The target is an acyl-CoA thioester hydrolase from Spirochaetota.

Target sequence: MKCSSFLTVRSYECDSYSHVNNAVYLNYLEFARMDYLNQIGFPYNDVVKAGYFLYVTHVDIHYKASAFLNDKIIIETTPVKLGAVSGTLHQIIRKEDGTVCAEADVTWASVKNGGIPAKLPKEFLVEGLKP

Starting binder sequence: SSPEARGILREMMREVVKKGVDDVVVMEEETEFKVWLVNAKRGEQLLVRLPKTQDNRELTEDLHREFDEYMQ

The two are predicted to dock like this:
């Protein structure tokens, strides 16, 4: 299920030349992934209580255009792979006018305490996680 | 990629096919990559620890691509 998240660029996200610092795009992606989990009804608190968490294992990001103070940002998050203990989200950061600022593939794994990969219980595999 | 990296990737994929693996997880840690193989019946197995070099980073990315193709 494709989800959209929204923010407006703030001054402290920009470097001295007024464009968004490249590292800040990773923060935008994380915000959007948490918003995506909320939008699809992923029961994060119950998952944590059961002893699981989702760990990001890889980010492949491409920076394509600058964003600036007060730009309105749309972040699209799409599940593109779901494995037994992992998945991949495709995320696109756009300006309101459609300009692509960054594009990324973010791979996550479900892990138990101690960092060992483990299958999420079936009841947590909500439809929105599937490509 | 180097002949050595292609050889290592080939051996990893042989283990994936041989063991009937359902998922592959690469965990990046401070000094190494850990490559985990996951099977629905047998659980998880740490296949290898790889030093964090650019060649090994590319190797882990190639492994994911090969595994995705295998699982199609």

Every structure and binding effect described here is a computed prediction, and none has been measured.

## Mutant 1

Problem: Binder D23, on strand 1, hydrogen-bonds to the target's A84–S86 backbone and to S86 itself. Binder V38 touches target V85, and binder D68 forms a salt bridge with target K81. Evaluate the predicted effect of D23Y, V38W and D68W on affinity.

Solution: Predicted affinity decreases, and the mutant cannot be placed reliably on the target. Three bulky rings probably disrupt the fit and the polar pairings, but their effects cannot be separated. The starting design remains the running best.

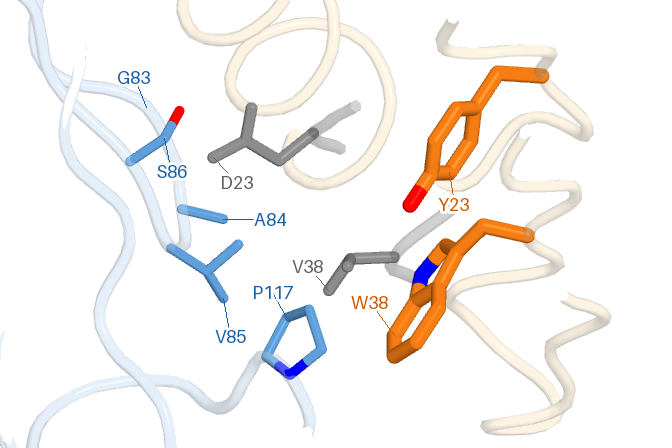
D23Y and V38W, overlaid on the earlier pose near target G83–S86 and P117, with old side chains gray, new ones orange and target residues blue. Dashes in these pictures mark polar contacts in a single prediction; the text counts only contacts that most of the models share.

## Mutant 2

Problem: Binder V26 grazes target T57, M27 contacts target Y55, and W36, on strand 2, lies against target I116 and P117. If the binder carried V26N, M27Q and W36F, would its predicted binding get stronger?

Solution: No, it is predicted to weaken, and the docking is uncertain. The smaller phenylalanine may cover this nonpolar patch less well, or the two amides may unsettle strand 1.

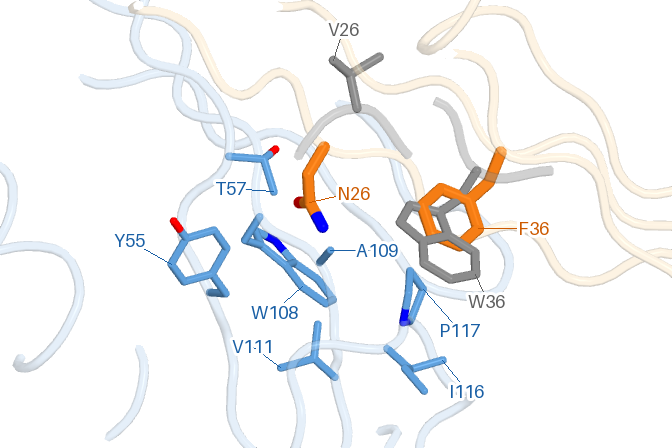
W36F and V26N, overlaid on the earlier pose near target T57, I116 and P117.

## Mutant 3

Problem: Binder V25, on strand 1, rests against target A109 and P117, while E28 has no regular partner on the target. What do V25H and E28R do to predicted affinity?

Solution: They reduce it, and no dependable binding geometry emerges. A polar histidine ring may fit poorly between nonpolar neighbours, though the charge reversal could also contribute.

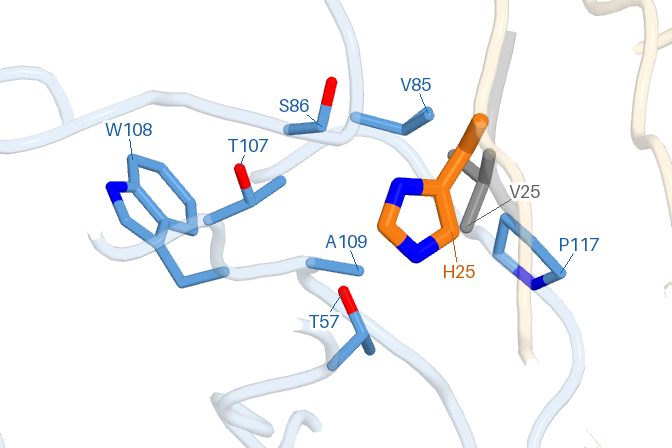
V25H with target residues including A109 and P117.

## Mutant 4

Problem: Binder D23 hydrogen-bonds to target A84–S86, and binder M27 touches target Y55. True or false: compared with the running best, D23N with M27L changes predicted binding very little.

Solution: False; predicted binding deteriorates, with no trustworthy placement. Asparagine matches aspartate in size but swaps a charged oxygen for a hydrogen-bond donor, which may suit a run of backbone NH groups poorly. The branched leucine could also be responsible.

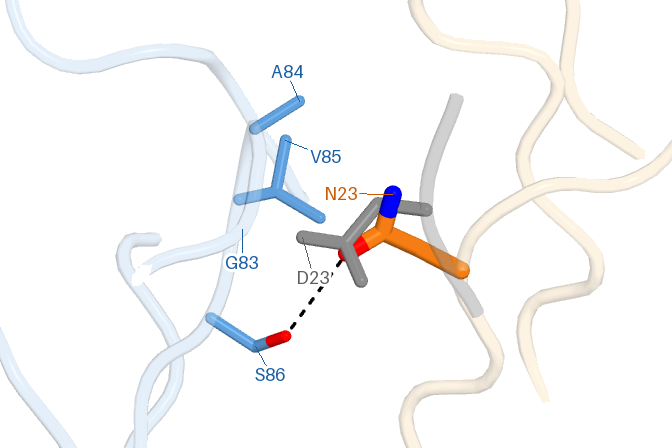
D23N beside target G83–S86.

## Mutant 5

Problem: Binder M27 meets target Y55, and D68, on helix 2, pairs with target K81. Can the M27D, D68L mutant out-bind the running best in the prediction?

Solution: No, it falls short, and its position on the target is unresolved. Leucine cannot form the salt bridge, and aspartate may be costly to bury where methionine sits.

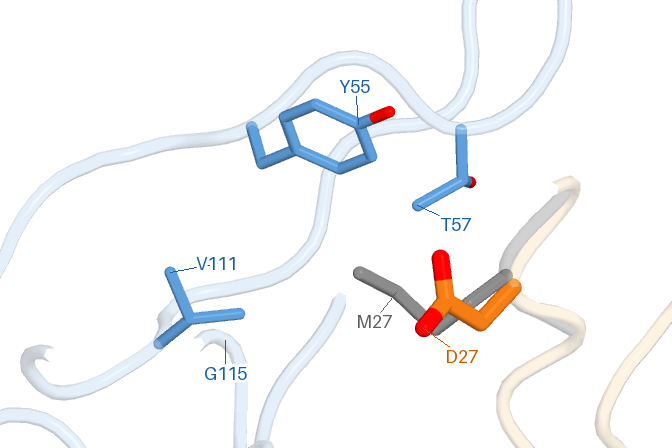
M27D, overlaid on the earlier pose near target Y55, T57 and V111.

## Mutant 6

Problem: Binder D22 brushes target A84, V25 contacts target A109 and P117, and M27 touches target Y55. Evaluate the predicted effect of D22L, V25W and M27T on affinity.

Solution: Predicted affinity decreases, without a credible docked structure. Tryptophan may be too large for the space valine fills, although either accompanying substitution could matter.

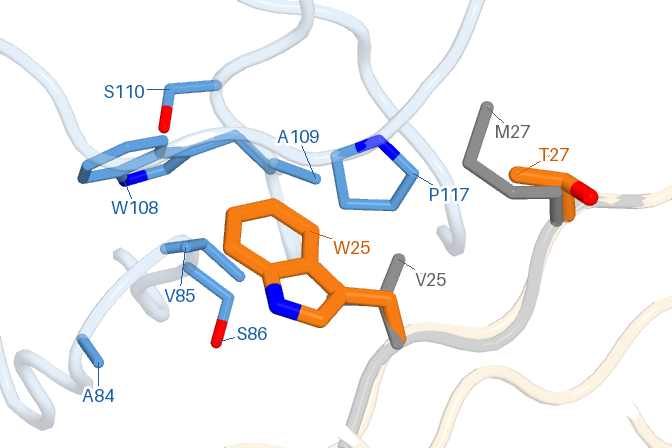
V25W and M27T, overlaid on the earlier pose near target A109 and P117.

## Mutant 7

Problem: Binder V25 and M27 present nonpolar side chains to target A109, P117 and Y55. With V25K and M27T, would predicted binding get stronger?

Solution: No, it is expected to weaken, and the complex is poorly defined. Lysine brings length and charge to a nonpolar spot, and threonine lacks methionine's reach. Either could explain the result.

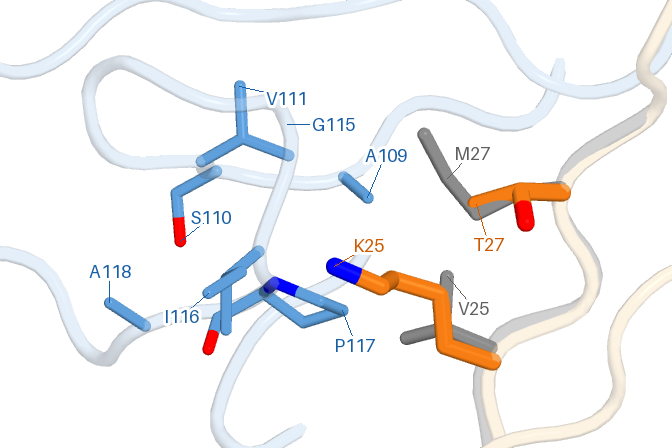
V25K and M27T, overlaid on the earlier pose near target A109, V111 and P117.

## Mutant 8

Problem: Binder E44, on strand 3, touches target I116, and E61, on helix 2, touches target H58. Binder E28 makes no lasting contact. What do E28D, E44L and E61Q do to predicted affinity?

Solution: They reduce it, leaving the binding mode in doubt. Leucine looks like a natural partner for isoleucine, and the contacts offer no clear explanation.

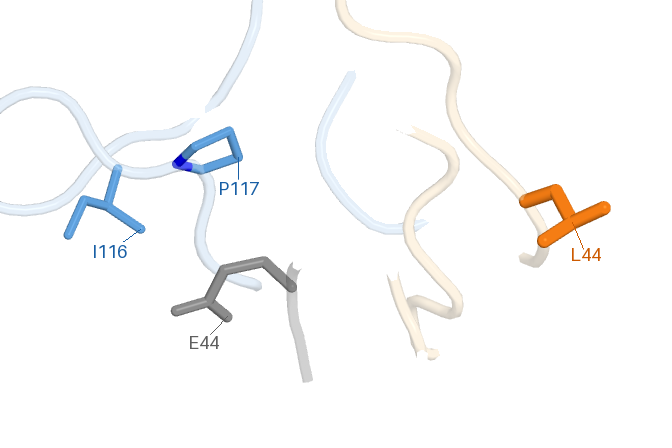
E44L, overlaid on the earlier pose beside target I116 and P117.

## Mutant 9

Problem: Binder V25 sits against target A109 and P117, and A40, in a loop, just reaches target K119. True or false: V25N with A40L changes predicted binding very little.

Solution: False; predicted binding deteriorates, and no convincing arrangement is found. Asparagine is near valine in size, so its polarity may be the difficulty, unless leucine crowds the loop.

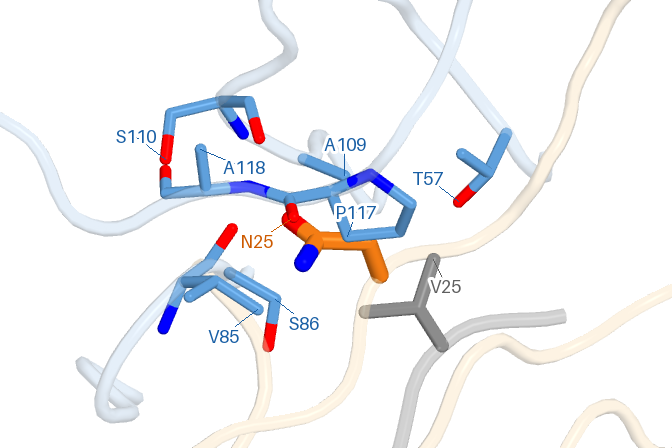
V25N, overlaid on the earlier pose near target A109 and P117.

## Mutant 10

Problem: Binder D22 lightly touches target A84, beside D23 and its hydrogen bonds to target A84–S86. Is the D22R, D23N mutant predicted to out-bind the running best?

Solution: No, it falls short and cannot be docked with any certainty. D23N has now accompanied a decline with different partners, which suggests, without proving, that the carboxylate matters.

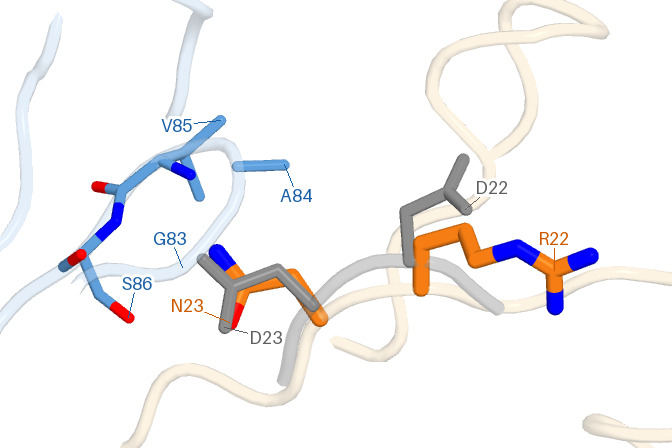
D23N and D22R, overlaid on the earlier pose beside target G83–S86.

## Mutant 11

Problem: Binder V25 contacts target A109 and P117, V26 skims target T57, and E61 meets target H58. Evaluate the predicted effect of V25L, V26Q and E61Y on affinity.

Solution: Predicted affinity decreases, and the modelled placement is unreliable. Valine's beta-branched shape favors strands, so replacing two in a row may loosen strand 1 even though leucine stays nonpolar. E61Y's share is unknown.

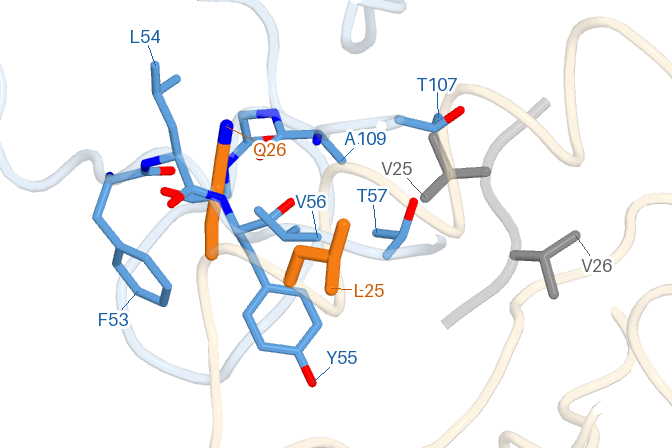
V25L and V26Q, overlaid on the earlier pose near target Y55, T57 and A109.

## Mutant 12

Problem: Binder D22 grazes target A84, D23 hydrogen-bonds to target A84–S86, and E44 touches target I116. If the binder carried D22F, D23F and E44W, would predicted binding get stronger?

Solution: No, it is predicted to weaken, with no well-supported geometry. Phenylalanine's side chain cannot hydrogen-bond as aspartate's does, and the added aromatic bulk apparently fails to compensate.

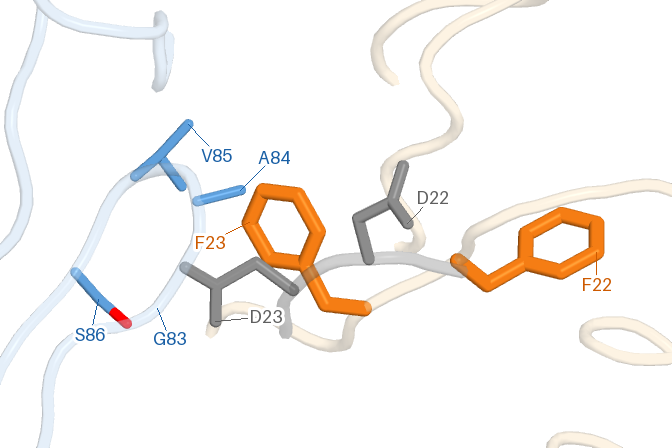
D23F and D22F, overlaid on the earlier pose beside target G83–S86.

## Mutant 13

Problem: On strand 1, binder D23 engages target G83–S86, V24 brushes target S86, and V25 meets target A109 and P117. What do D23Y, V24Q and V25M do to predicted affinity?

Solution: They reduce it, and where the binder sits is unclear. Losing the carboxylate and two compact valines plausibly disturbs both the hydrogen bonding and the nonpolar fit.

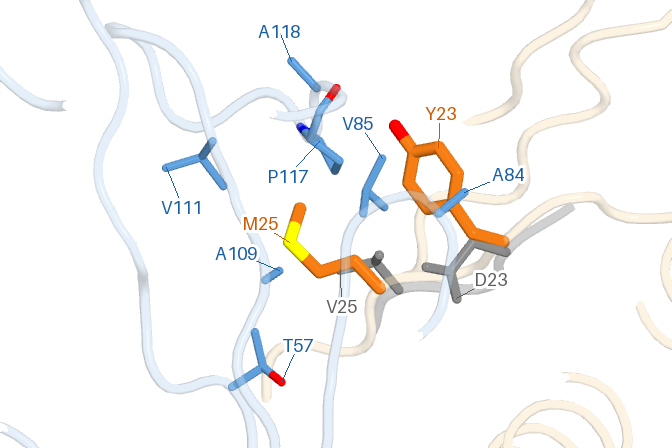
D23Y and V25M, overlaid on the earlier pose near target A84, V85, A109 and P117.

## Mutant 14

Problem: Binder E4, on helix 1, has no regular target contact, and V38, on strand 2, rests against target V85. True or false: E4K with V38A changes predicted binding very little.

Solution: False; predicted binding improves greatly, and this mutant becomes the running best. K4 also lacks a target partner, and A38 only grazes target V85. Elsewhere, binder Q45 gains a hydrogen bond to the target P117 backbone, binder M27 reaches target P117, and binder D22 settles against target A84. Binder E44 and E61 lose target I116 and H58, respectively. The smaller alanine may let the binder shift, or lysine may act indirectly through charge; neither is tested alone.

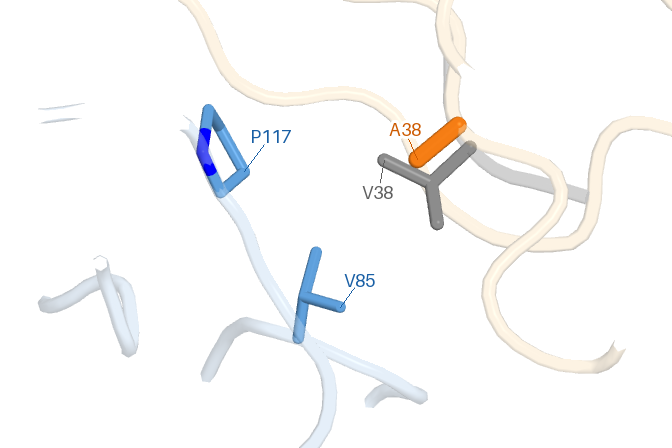
V38A beside target V85 and P117.

## Mutant 15

Problem: Binder E30, in a loop, makes no lasting target contact, and A38 skims target V85. Binder Q45, on strand 3, touches target I116 and hydrogen-bonds to the target P117 backbone. Can the E30P, A38V, Q45V mutant out-bind the running best in the prediction?

Solution: Yes, by a wide margin, and all three substitutions carry forward alongside E4K. V38 regains full contact with target V85, so alanine is not required there. V45 lies against target I116 without the hydrogen bond, and binder D22 loses its hold on target A84. Valines probably suit both the binder's strands and these nonpolar partners. P30 has no steady partner but may stiffen its loop. The credit cannot be divided.

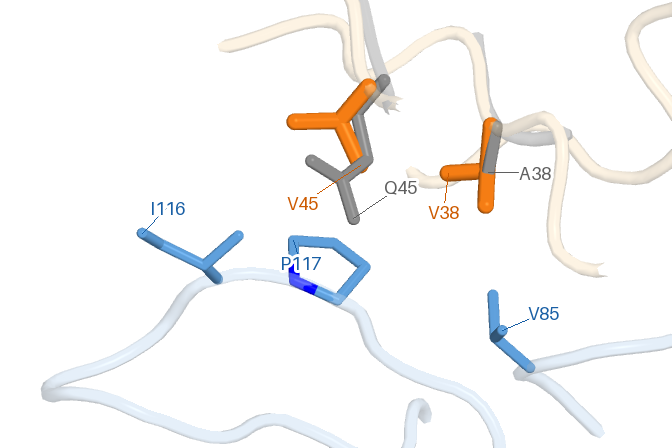
Q45V and A38V with target V85, I116 and P117.

## Mutant 16

Problem: Binder V45 lies against target I116, while V16, on helix 1, and K52, in a loop, have no persistent target contacts. Evaluate the predicted effect of V16I, V45Q and K52A on affinity.

Solution: Predicted affinity decreases sharply, and the running best stands. None of the new residues holds a steady target contact. Binder M27 moves from target P117 to V111, binder A40 loses target K119, and binder E44 and E61 return to target I116 and H58. Losing valine's nonpolar contact may let the binder slip. However, glutamine does reach target I116 in mutant 14, so its effect probably depends on context, and V16I or K52A may contribute.

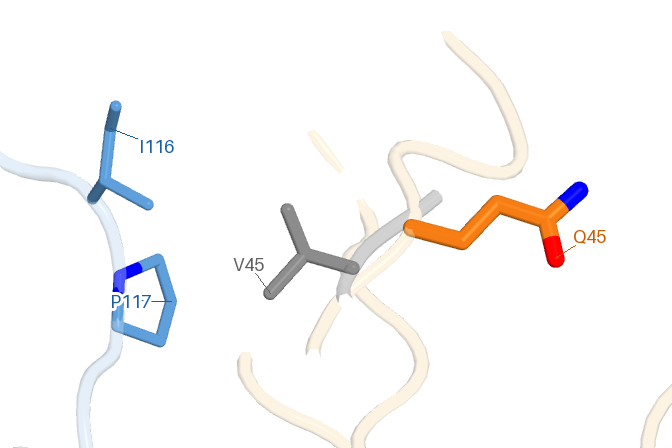
V45Q beside target I116 and P117.

## What the predictions favor

The best design overall is mutant 15, which differs from the start by E4K, E30P and Q45V. It is predicted to bind far better, with a confidently modelled interface.

Final binder sequence: SSPKARGILREMMREVVKKGVDDVVVMEEPTEFKVWLVNAKRGEVLLVRLPKTQDNRELTEDLHREFDEYMQ

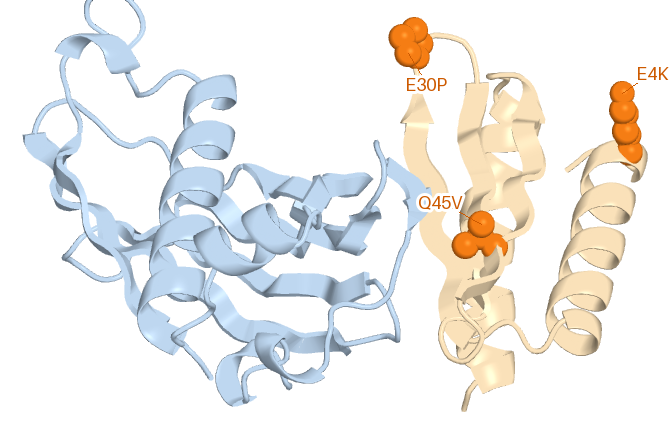
The final complex, with the target pale blue, the binder pale orange and side chains that differ from the start as orange spheres.

Because every mutant combines substitutions, preferences at single positions are inferences. The predictions favor aspartate at binder position 23, hydrogen-bonding to target A84–S86, and an acid at 68, paired with target K81. Between them, the interface is largely nonpolar. Binder V25 meets target A109 and P117, M27 meets target P117, and W36 covers target I116 and P117. Compact valines at binder 38 and 45 meet target V85 and I116, and the small A40 rests against target K119. Binder K4 and P30 belong to the best design without steady target contacts, so any benefit is presumably indirect.

The predictions argue against amides or aromatic rings at binder 23, larger or more polar residues at 25, and nonpolar replacements at 68. They also discourage replacing M27 or W36, or putting tryptophan at 38, where alanine is tolerated. Overall, they favor keeping the two acidic anchors and fitting nonpolar side chains closely around target V85, I116 and P117, without extra bulk.